Single mutations in a three-helix minibinder against a DUF4258 domain-containing protein

The target was a DUF4258 domain-containing protein from Betaproteobacteria, and the binder was a minibinder of 81 residues. Both chains are numbered from their first residue.

Target sequence: MGMPNQPLPFKLNDVNLLRLIREAAADTARVFITKHAKQRMRERKITPTQVHDCLRRGNVSEPAHATAKGDWQCSITWRNAGDEITVVTVLMRDENGDWVVVVTVF

Starting binder sequence: NNLDFDKMTPEELKKVAAELFKEVYNIALSPEKKELVKDNYEEFLEYYEDYEKTGDVRKLRIIMRVLGYIADEILEEVARQ

The predicted pose of the binder on its target:
């Protein structure tokens, strides 16, 4: 797996997918949180800051796999100060770059 | 093989989104999966309205890909029954 700007390979492992997610999520404008995920955040008292921290500092808790559309999904869990959150994340690549899509939280 | 959303027009996406929702909502095995697909279909419709007003397809295409893989997961679960 290569340096920034290299093409996404057909098969990613957890380490490479997590690195790409962290790189894309460094720009919050590249993080797309669905309406469903926002509702779950309100229900669980999870803040946007905790979601962004999870994306930047968490670890894969459900292994990376390709979706049927060819995007890459994993779950990322972050534990901090007695709090634990899990973010279900899909990396979507298009001509404009990578998007980190948060589908749900718990 | 069947769904290259990036090559579809917004109007084609709307037809496919409606078909996917109709296909999977009632067969989903859990209330959680029903809520997930319903919420994402409703969000698709909101971004479709935004597309009609502004021409912006970016969020529409993102939510369509989310809806598509949720539908695929539901179909896979049901097929394993």
């Amino acid at each position: 797996m290569g340096m920034p700007n290299q093409p996404l390979p057909f098969k990613l492992n957890d380490v490479n997918l997590l690195r790409l997610i962290r790189e894309a999520a460094a720009d919050t404008a590249r993080v797309f949180i669905t309406k469903h995920a926002k509702q779950r955040m309100r229900e669980r008292k999870i803040t946007p800051t905790q979601v962004h921290d999870c994306l930047r500092r968490g670890n894969v808790s459900e292994p990376a796999h390709a979706t049927a559309k060819g995007d890459w999904q994993c779950s990322i869990t972050w534990r901090n100060a007695g709090d634990e959150i899990t973010v279900v994340t899909v990396l979507m690549r298009d001509e404009n770059g990578d998007w980190v899509v948060v589908v749900t939280v718990f | 093989n069947n769904l290259d959303f990036d090559k579809m027009t917004p109007e084609e996406l709307k037809k496919v989104a409606a078909e996917l929702f109709k296909e999977v909502y009632n067969i989903a095995l859990s209330p959680e999966k029903k809520e997930l697909v319903k919420d994402n279909y409703e969000e698709f419709l909101e971004y479709y309205e935004d597309y009609e007003k502004t021409g912006d397809v970016r969020k529409l295409r993102i939510i369509m890909r989310v809806l598509g893989y949720i539908a695929d997961e539901i179909l896979e679960e049901v097929a394993r029954q």

All the structures described here, and all the effects on binding, were computed with a prediction model; none was measured in a laboratory. Each trial was compared with the parent sequence, meaning the best design up to that point, and a mutation was carried forward only if it improved on that parent.

The target site combined a helical stretch, including Lys35, His36 and Glu43, with neighbouring strands that carried Phe32, Thr67, Asp71, Gln73, Met92, Trp99 and Val101. In the starting model, the binder's second helix lay near the target's helix. Its Leu36 and Asp39 met His36, its Glu43 and Glu46 engaged Lys35, and its Tyr47 touched Phe32. The binder's third helix faced the strands: Lys59 and Ile62 contacted Phe32, Arg65 formed a salt bridge with Asp71, and Tyr69 rested on Thr67 and Gln73. From the loop before the helices, binder Phe5 covered target Lys69.

The first trial was Glu73→Phe, near the end of the binder's third helix. It came out behind the parent sequence in the prediction, so Glu73 was kept. Glu73 had made only a marginal contact with target Gln73, and Phe73 made no steady one. Binder Glu42 gained a salt bridge with Lys35, but this did not offset the loss. A likely reason is that the large nonpolar ring found no partner on the target.

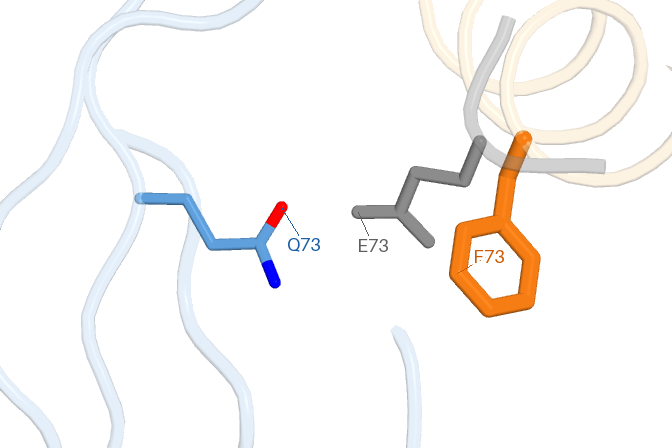
Close-up of Glu73→Phe, with the old side chain in gray, the new one in orange and target residue Gln73 in blue. Dashes in these pictures mark polar contacts in a single prediction; the description keeps to bonds found in a majority of the models.

The second trial was Tyr47→Lys, at the end of the binder's second helix. Predicted binding was improved, and Lys47 became part of the parent sequence. Both side chains contacted target Phe32, so the residue's own contacts do not explain the gain. Nearby, binder Glu43 also reached Phe32, while the contact with Trp99 passed from binder Arg58 to Lys59. Lysine's long chain may have kept the contact with Phe32 without needing an aromatic ring.

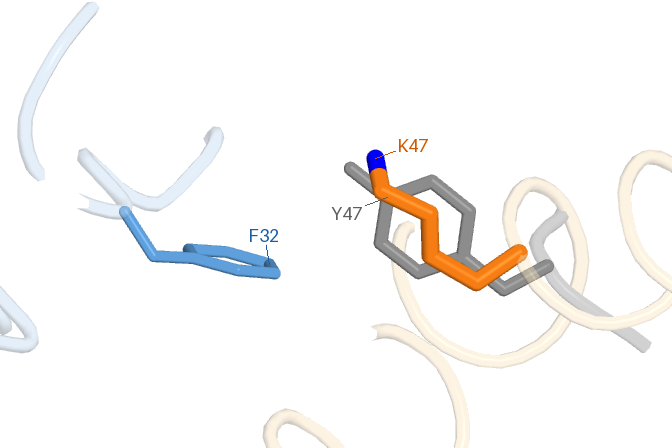
Close-up of Tyr47→Lys beside target residue Phe32.

The third trial was Ile62→Leu, in the middle of the binder's third helix. Predicted binding was essentially unchanged, and Ile62 stayed. Isoleucine had touched target Phe32, Met92, Trp99 and Val101; leucine kept all of these but Val101. The two side chains are equally nonpolar and alike in size, which probably accounts for the small difference.

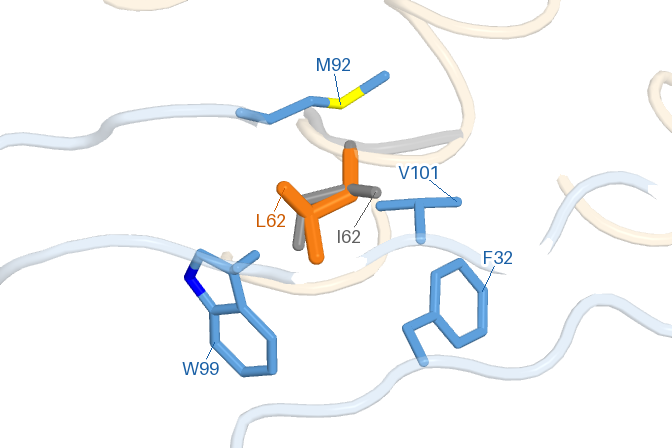
Close-up of Ile62→Leu, with target residues Phe32, Met92, Trp99 and Val101.

The fourth trial was Asn1→Tyr, at the start of the binder's leading loop. In the prediction it came out level with the parent sequence, which was retained. The contact here was a hydrogen bond from the binder's own backbone to target Lys69, and it was present with either residue. The new side chain added no steady contact, which fits the lack of effect.

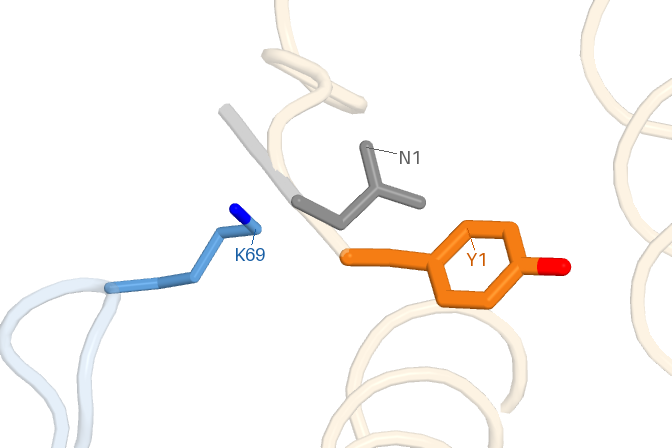
Close-up of Asn1→Tyr near target residue Lys69.

The fifth trial was Arg65→Met, on the face of the third helix turned towards the target's strands. The predicted effect was negative, and Arg65 was kept. Arginine had formed a salt bridge with target Asp71 and rested on Met92. Methionine still touched Met92 and added Lys69, but it carries no charge to pair with Asp71, and that loss probably mattered most.

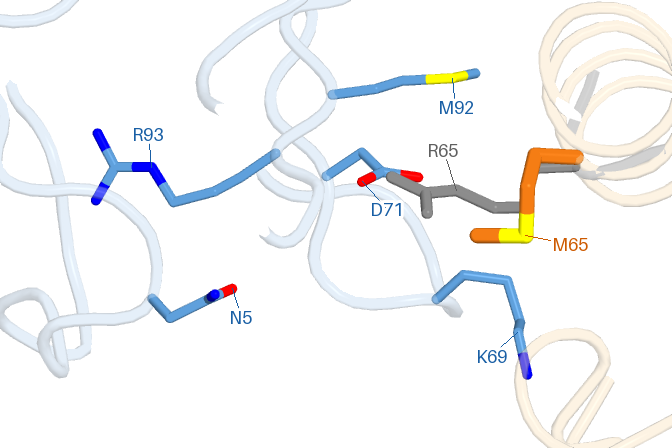
Close-up of Arg65→Met, with target residues Asn5, Lys69, Asp71, Met92 and Arg93.

The sixth trial was Arg65→Ala, at the same position. Computed binding went down, and the parent sequence again stood. Alanine kept some contact with target Met92 but lost the salt bridge with Asp71, and binder Lys59 no longer touched Trp99. As with methionine, the missing positive charge is the likeliest cause.

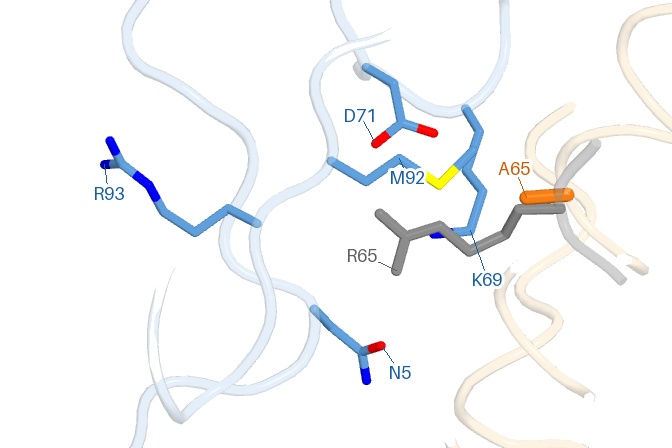
Close-up of Arg65→Ala, with target residues Asn5, Lys69, Asp71, Met92 and Arg93.

The seventh trial was Asn2→Leu, in the leading loop. Predicted binding did not change appreciably, and Asn2 remained. Neither residue made a steady contact with the target, so there was little at this position for a change of side chain to alter.

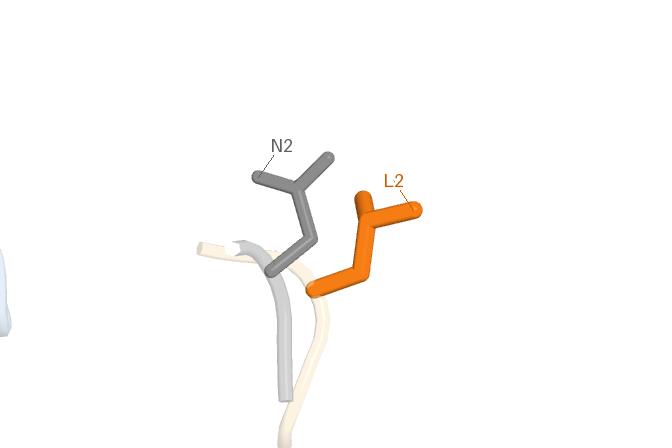
Close-up of Asn2→Leu, where no target residue is close enough to be drawn.

The eighth trial was Arg65→Tyr. It came out far behind the parent sequence in the prediction, and Arg65 was retained. Tyrosine touched target Lys69 and Met92, and binder Tyr69 gained a hydrogen bond to Gln73, yet the salt bridge with Asp71 was gone. An uncharged ring could not replace it, although the contacts do not show why tyrosine fared worse than alanine.

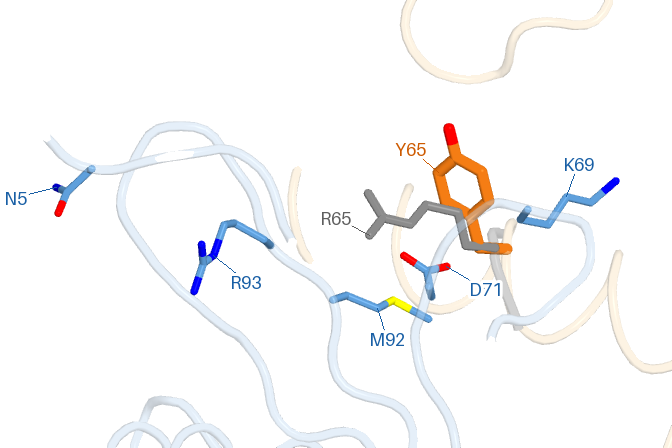
Close-up of Arg65→Tyr, with target residues Asn5, Lys69, Asp71, Met92 and Arg93.

The ninth trial was Lys59→Arg, in the first half of the third helix. The prediction put it on a par with the parent sequence, and Lys59 was kept. Both residues rested on target Phe32 and Trp99. Both are also long and positively charged, so the exchange probably preserved what the site used.

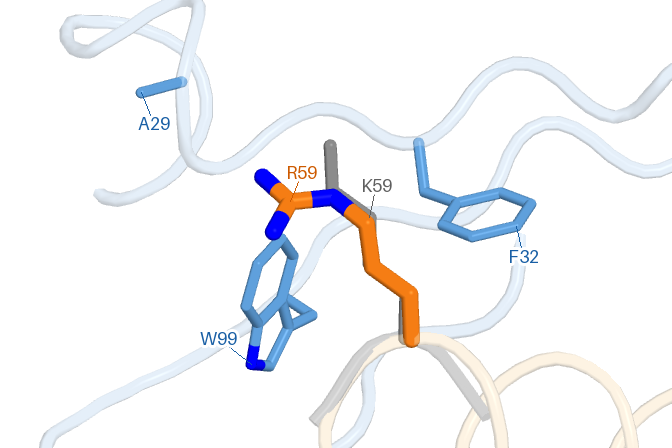
Close-up of Lys59→Arg, with target residues Ala29, Phe32 and Trp99.

The tenth trial was Glu42→Tyr, on the second helix. Predicted binding stayed about the same, and the parent sequence was not replaced. Glu42 had lain against target Lys35, whereas Tyr42 made no steady contact. Binder Lys59 also lost Trp99, while binder Tyr69 gained Val103. The contact made by Glu42 therefore seems to have contributed little.

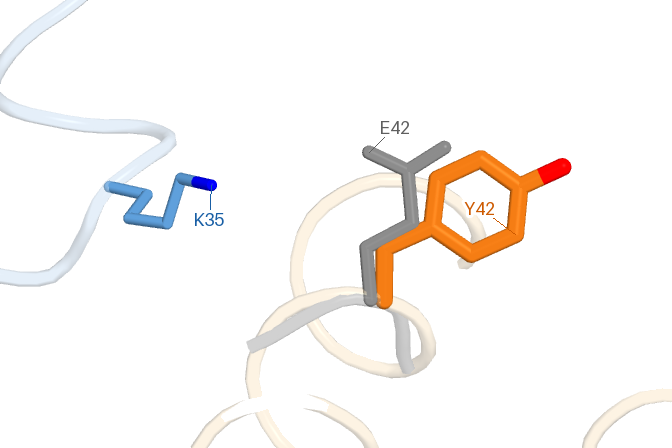
Close-up of Glu42→Tyr near target residue Lys35.

The eleventh trial was Ile62→Thr, at the position where leucine had been tried. Computed binding fell, and Ile62 stayed in place. Threonine kept only the contact with target Phe32, losing Met92, Trp99 and Val101; binder Lys59 lost Trp99 as well. Threonine is smaller and more polar than isoleucine or leucine, and so was probably less able to fill this nonpolar surface.

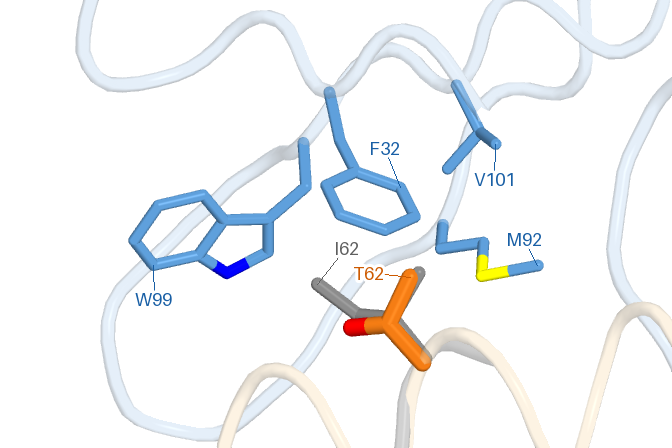
Close-up of Ile62→Thr, with target residues Phe32, Met92, Trp99 and Val101.

The twelfth trial was Tyr69→Met, towards the end of the third helix. It came out ahead in the prediction, and Met69 joined Lys47 in the parent sequence. Tyrosine had rested on target Thr67, Lys69 and Val90. Methionine kept Thr67 and Val90 and exchanged Lys69 for Val103. A flexible, nonpolar side chain may suit the two valines better than a ring with a polar hydroxyl. Binder Glu42 also formed a salt bridge with Lys35 in this model.

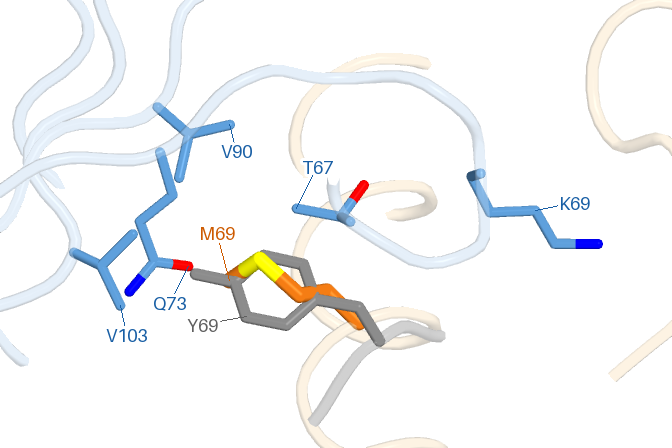
Close-up of Tyr69→Met, with target residues Thr67, Lys69, Gln73, Val90 and Val103.

The thirteenth trial was Glu42→Asp. The predicted effect was negligible, and Glu42 was kept. Glutamate's salt bridge with target Lys35 disappeared, since aspartate, with the same charge on a shorter side chain, made no steady contact. As with tyrosine at this position, losing the contact with Lys35 carried no clear predicted cost.

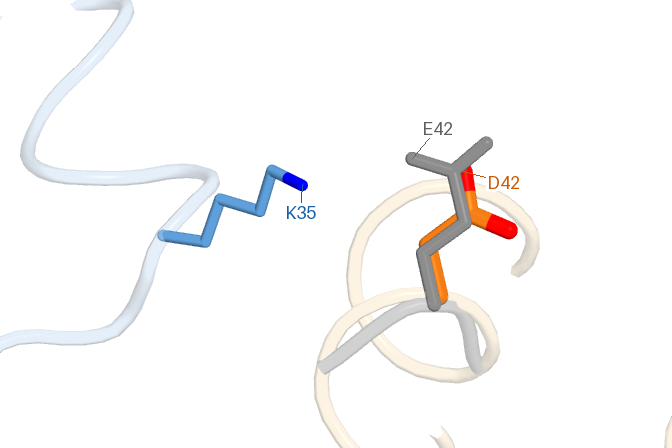
Close-up of Glu42→Asp near target residue Lys35.

The fourteenth trial was Glu43→Pro, within the second helix. Predicted binding was sharply reduced, and Glu43 was retained. Its side chain had hydrogen-bonded to the backbone of target Lys35, and it had also touched Phe32 and Thr34. With proline, the model no longer placed the binder reliably on the target, so no new contacts can be read. Proline tends to break helices, which is the probable cause.

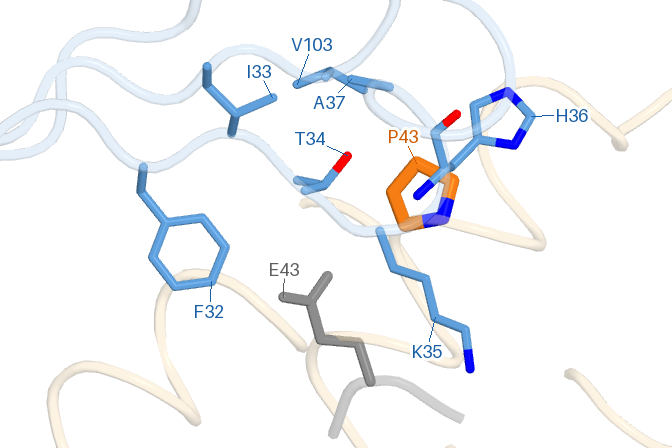
Close-up of Glu43→Pro, the variant laid onto the earlier design's pose, with target residues including Phe32, Thr34, Lys35 and His36.

The fifteenth trial was Leu36→Arg, near the start of the second helix. It was predicted to bind about as well as the parent sequence, and Leu36 remained. Both side chains lay against target His36, and binder Val66 gained a contact with Val103. Arginine's long chain apparently preserved the contact despite its added charge.

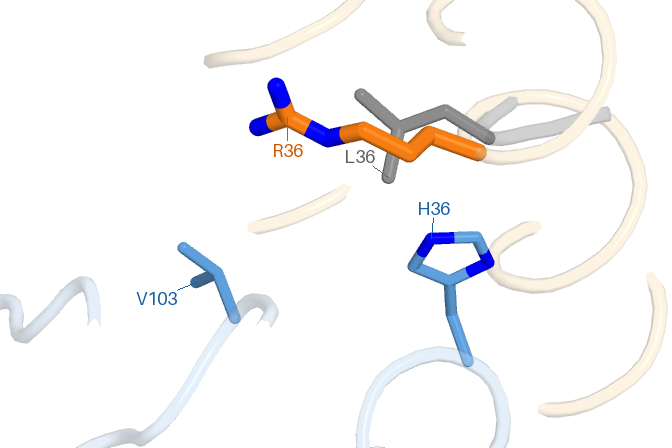
Close-up of Leu36→Arg, with target residues His36 and Val103.

The sixteenth trial returned to Arg65→Met, now with Met69 in the parent sequence. Computed binding dropped heavily, and Arg65 was kept. In this parent, Arg65 paired with target Asp71, touched Met92 and hydrogen-bonded through its side chain to the backbone of Arg93. Met65 kept only Met92. The loss of both polar contacts plausibly explains the result, and binder Arg58 gaining Trp99 did not make up for it.

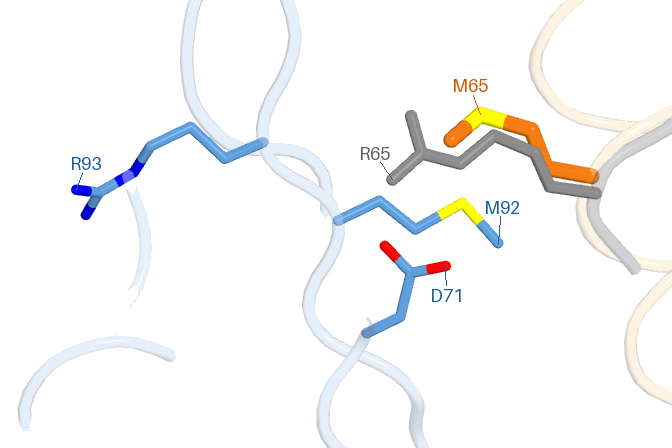
Close-up of Arg65→Met in the parent carrying Met69, with target residues Asp71, Met92 and Arg93.

The best design was therefore the starting sequence with Tyr47→Lys + Tyr69→Met, and it was predicted to bind far better than the start.

Final binder sequence: NNLDFDKMTPEELKKVAAELFKEVYNIALSPEKKELVKDNYEEFLEKYEDYEKTGDVRKLRIIMRVLGMIADEILEEVARQ

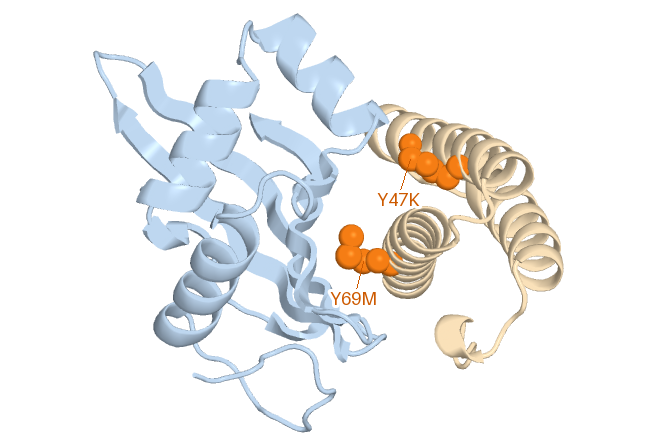
The whole final complex, with the target in pale blue, the binder in pale orange and the side chains that differ from the start as orange spheres.

Taken together, the predictions favored a binder that answers this target's charged and nonpolar patches separately. Position 65 called for arginine, facing Asp71 and Met92: alanine, methionine and tyrosine all fell behind, so touching Met92 was not enough. Position 62 called for a bulky aliphatic side chain against Phe32, Met92 and Trp99; isoleucine and leucine served about equally, while threonine did not. At position 69, methionine was favored over tyrosine beside Val90 and Val103. At position 47, lysine was favored over tyrosine, for reasons the contacts leave open.

Glu43 held the backbone of Lys35, and proline should be avoided there; since no other replacement was tried, the value of its charge remains unproven. Phenylalanine was disfavored at position 73, where it found no partner. Positions 1, 2, 36, 42 and 59 tolerated the changes tried, which leaves some freedom there. Phe5, Asp39 and Glu46 also contacted the target in the final model, but they were never varied, so their importance is still an open question.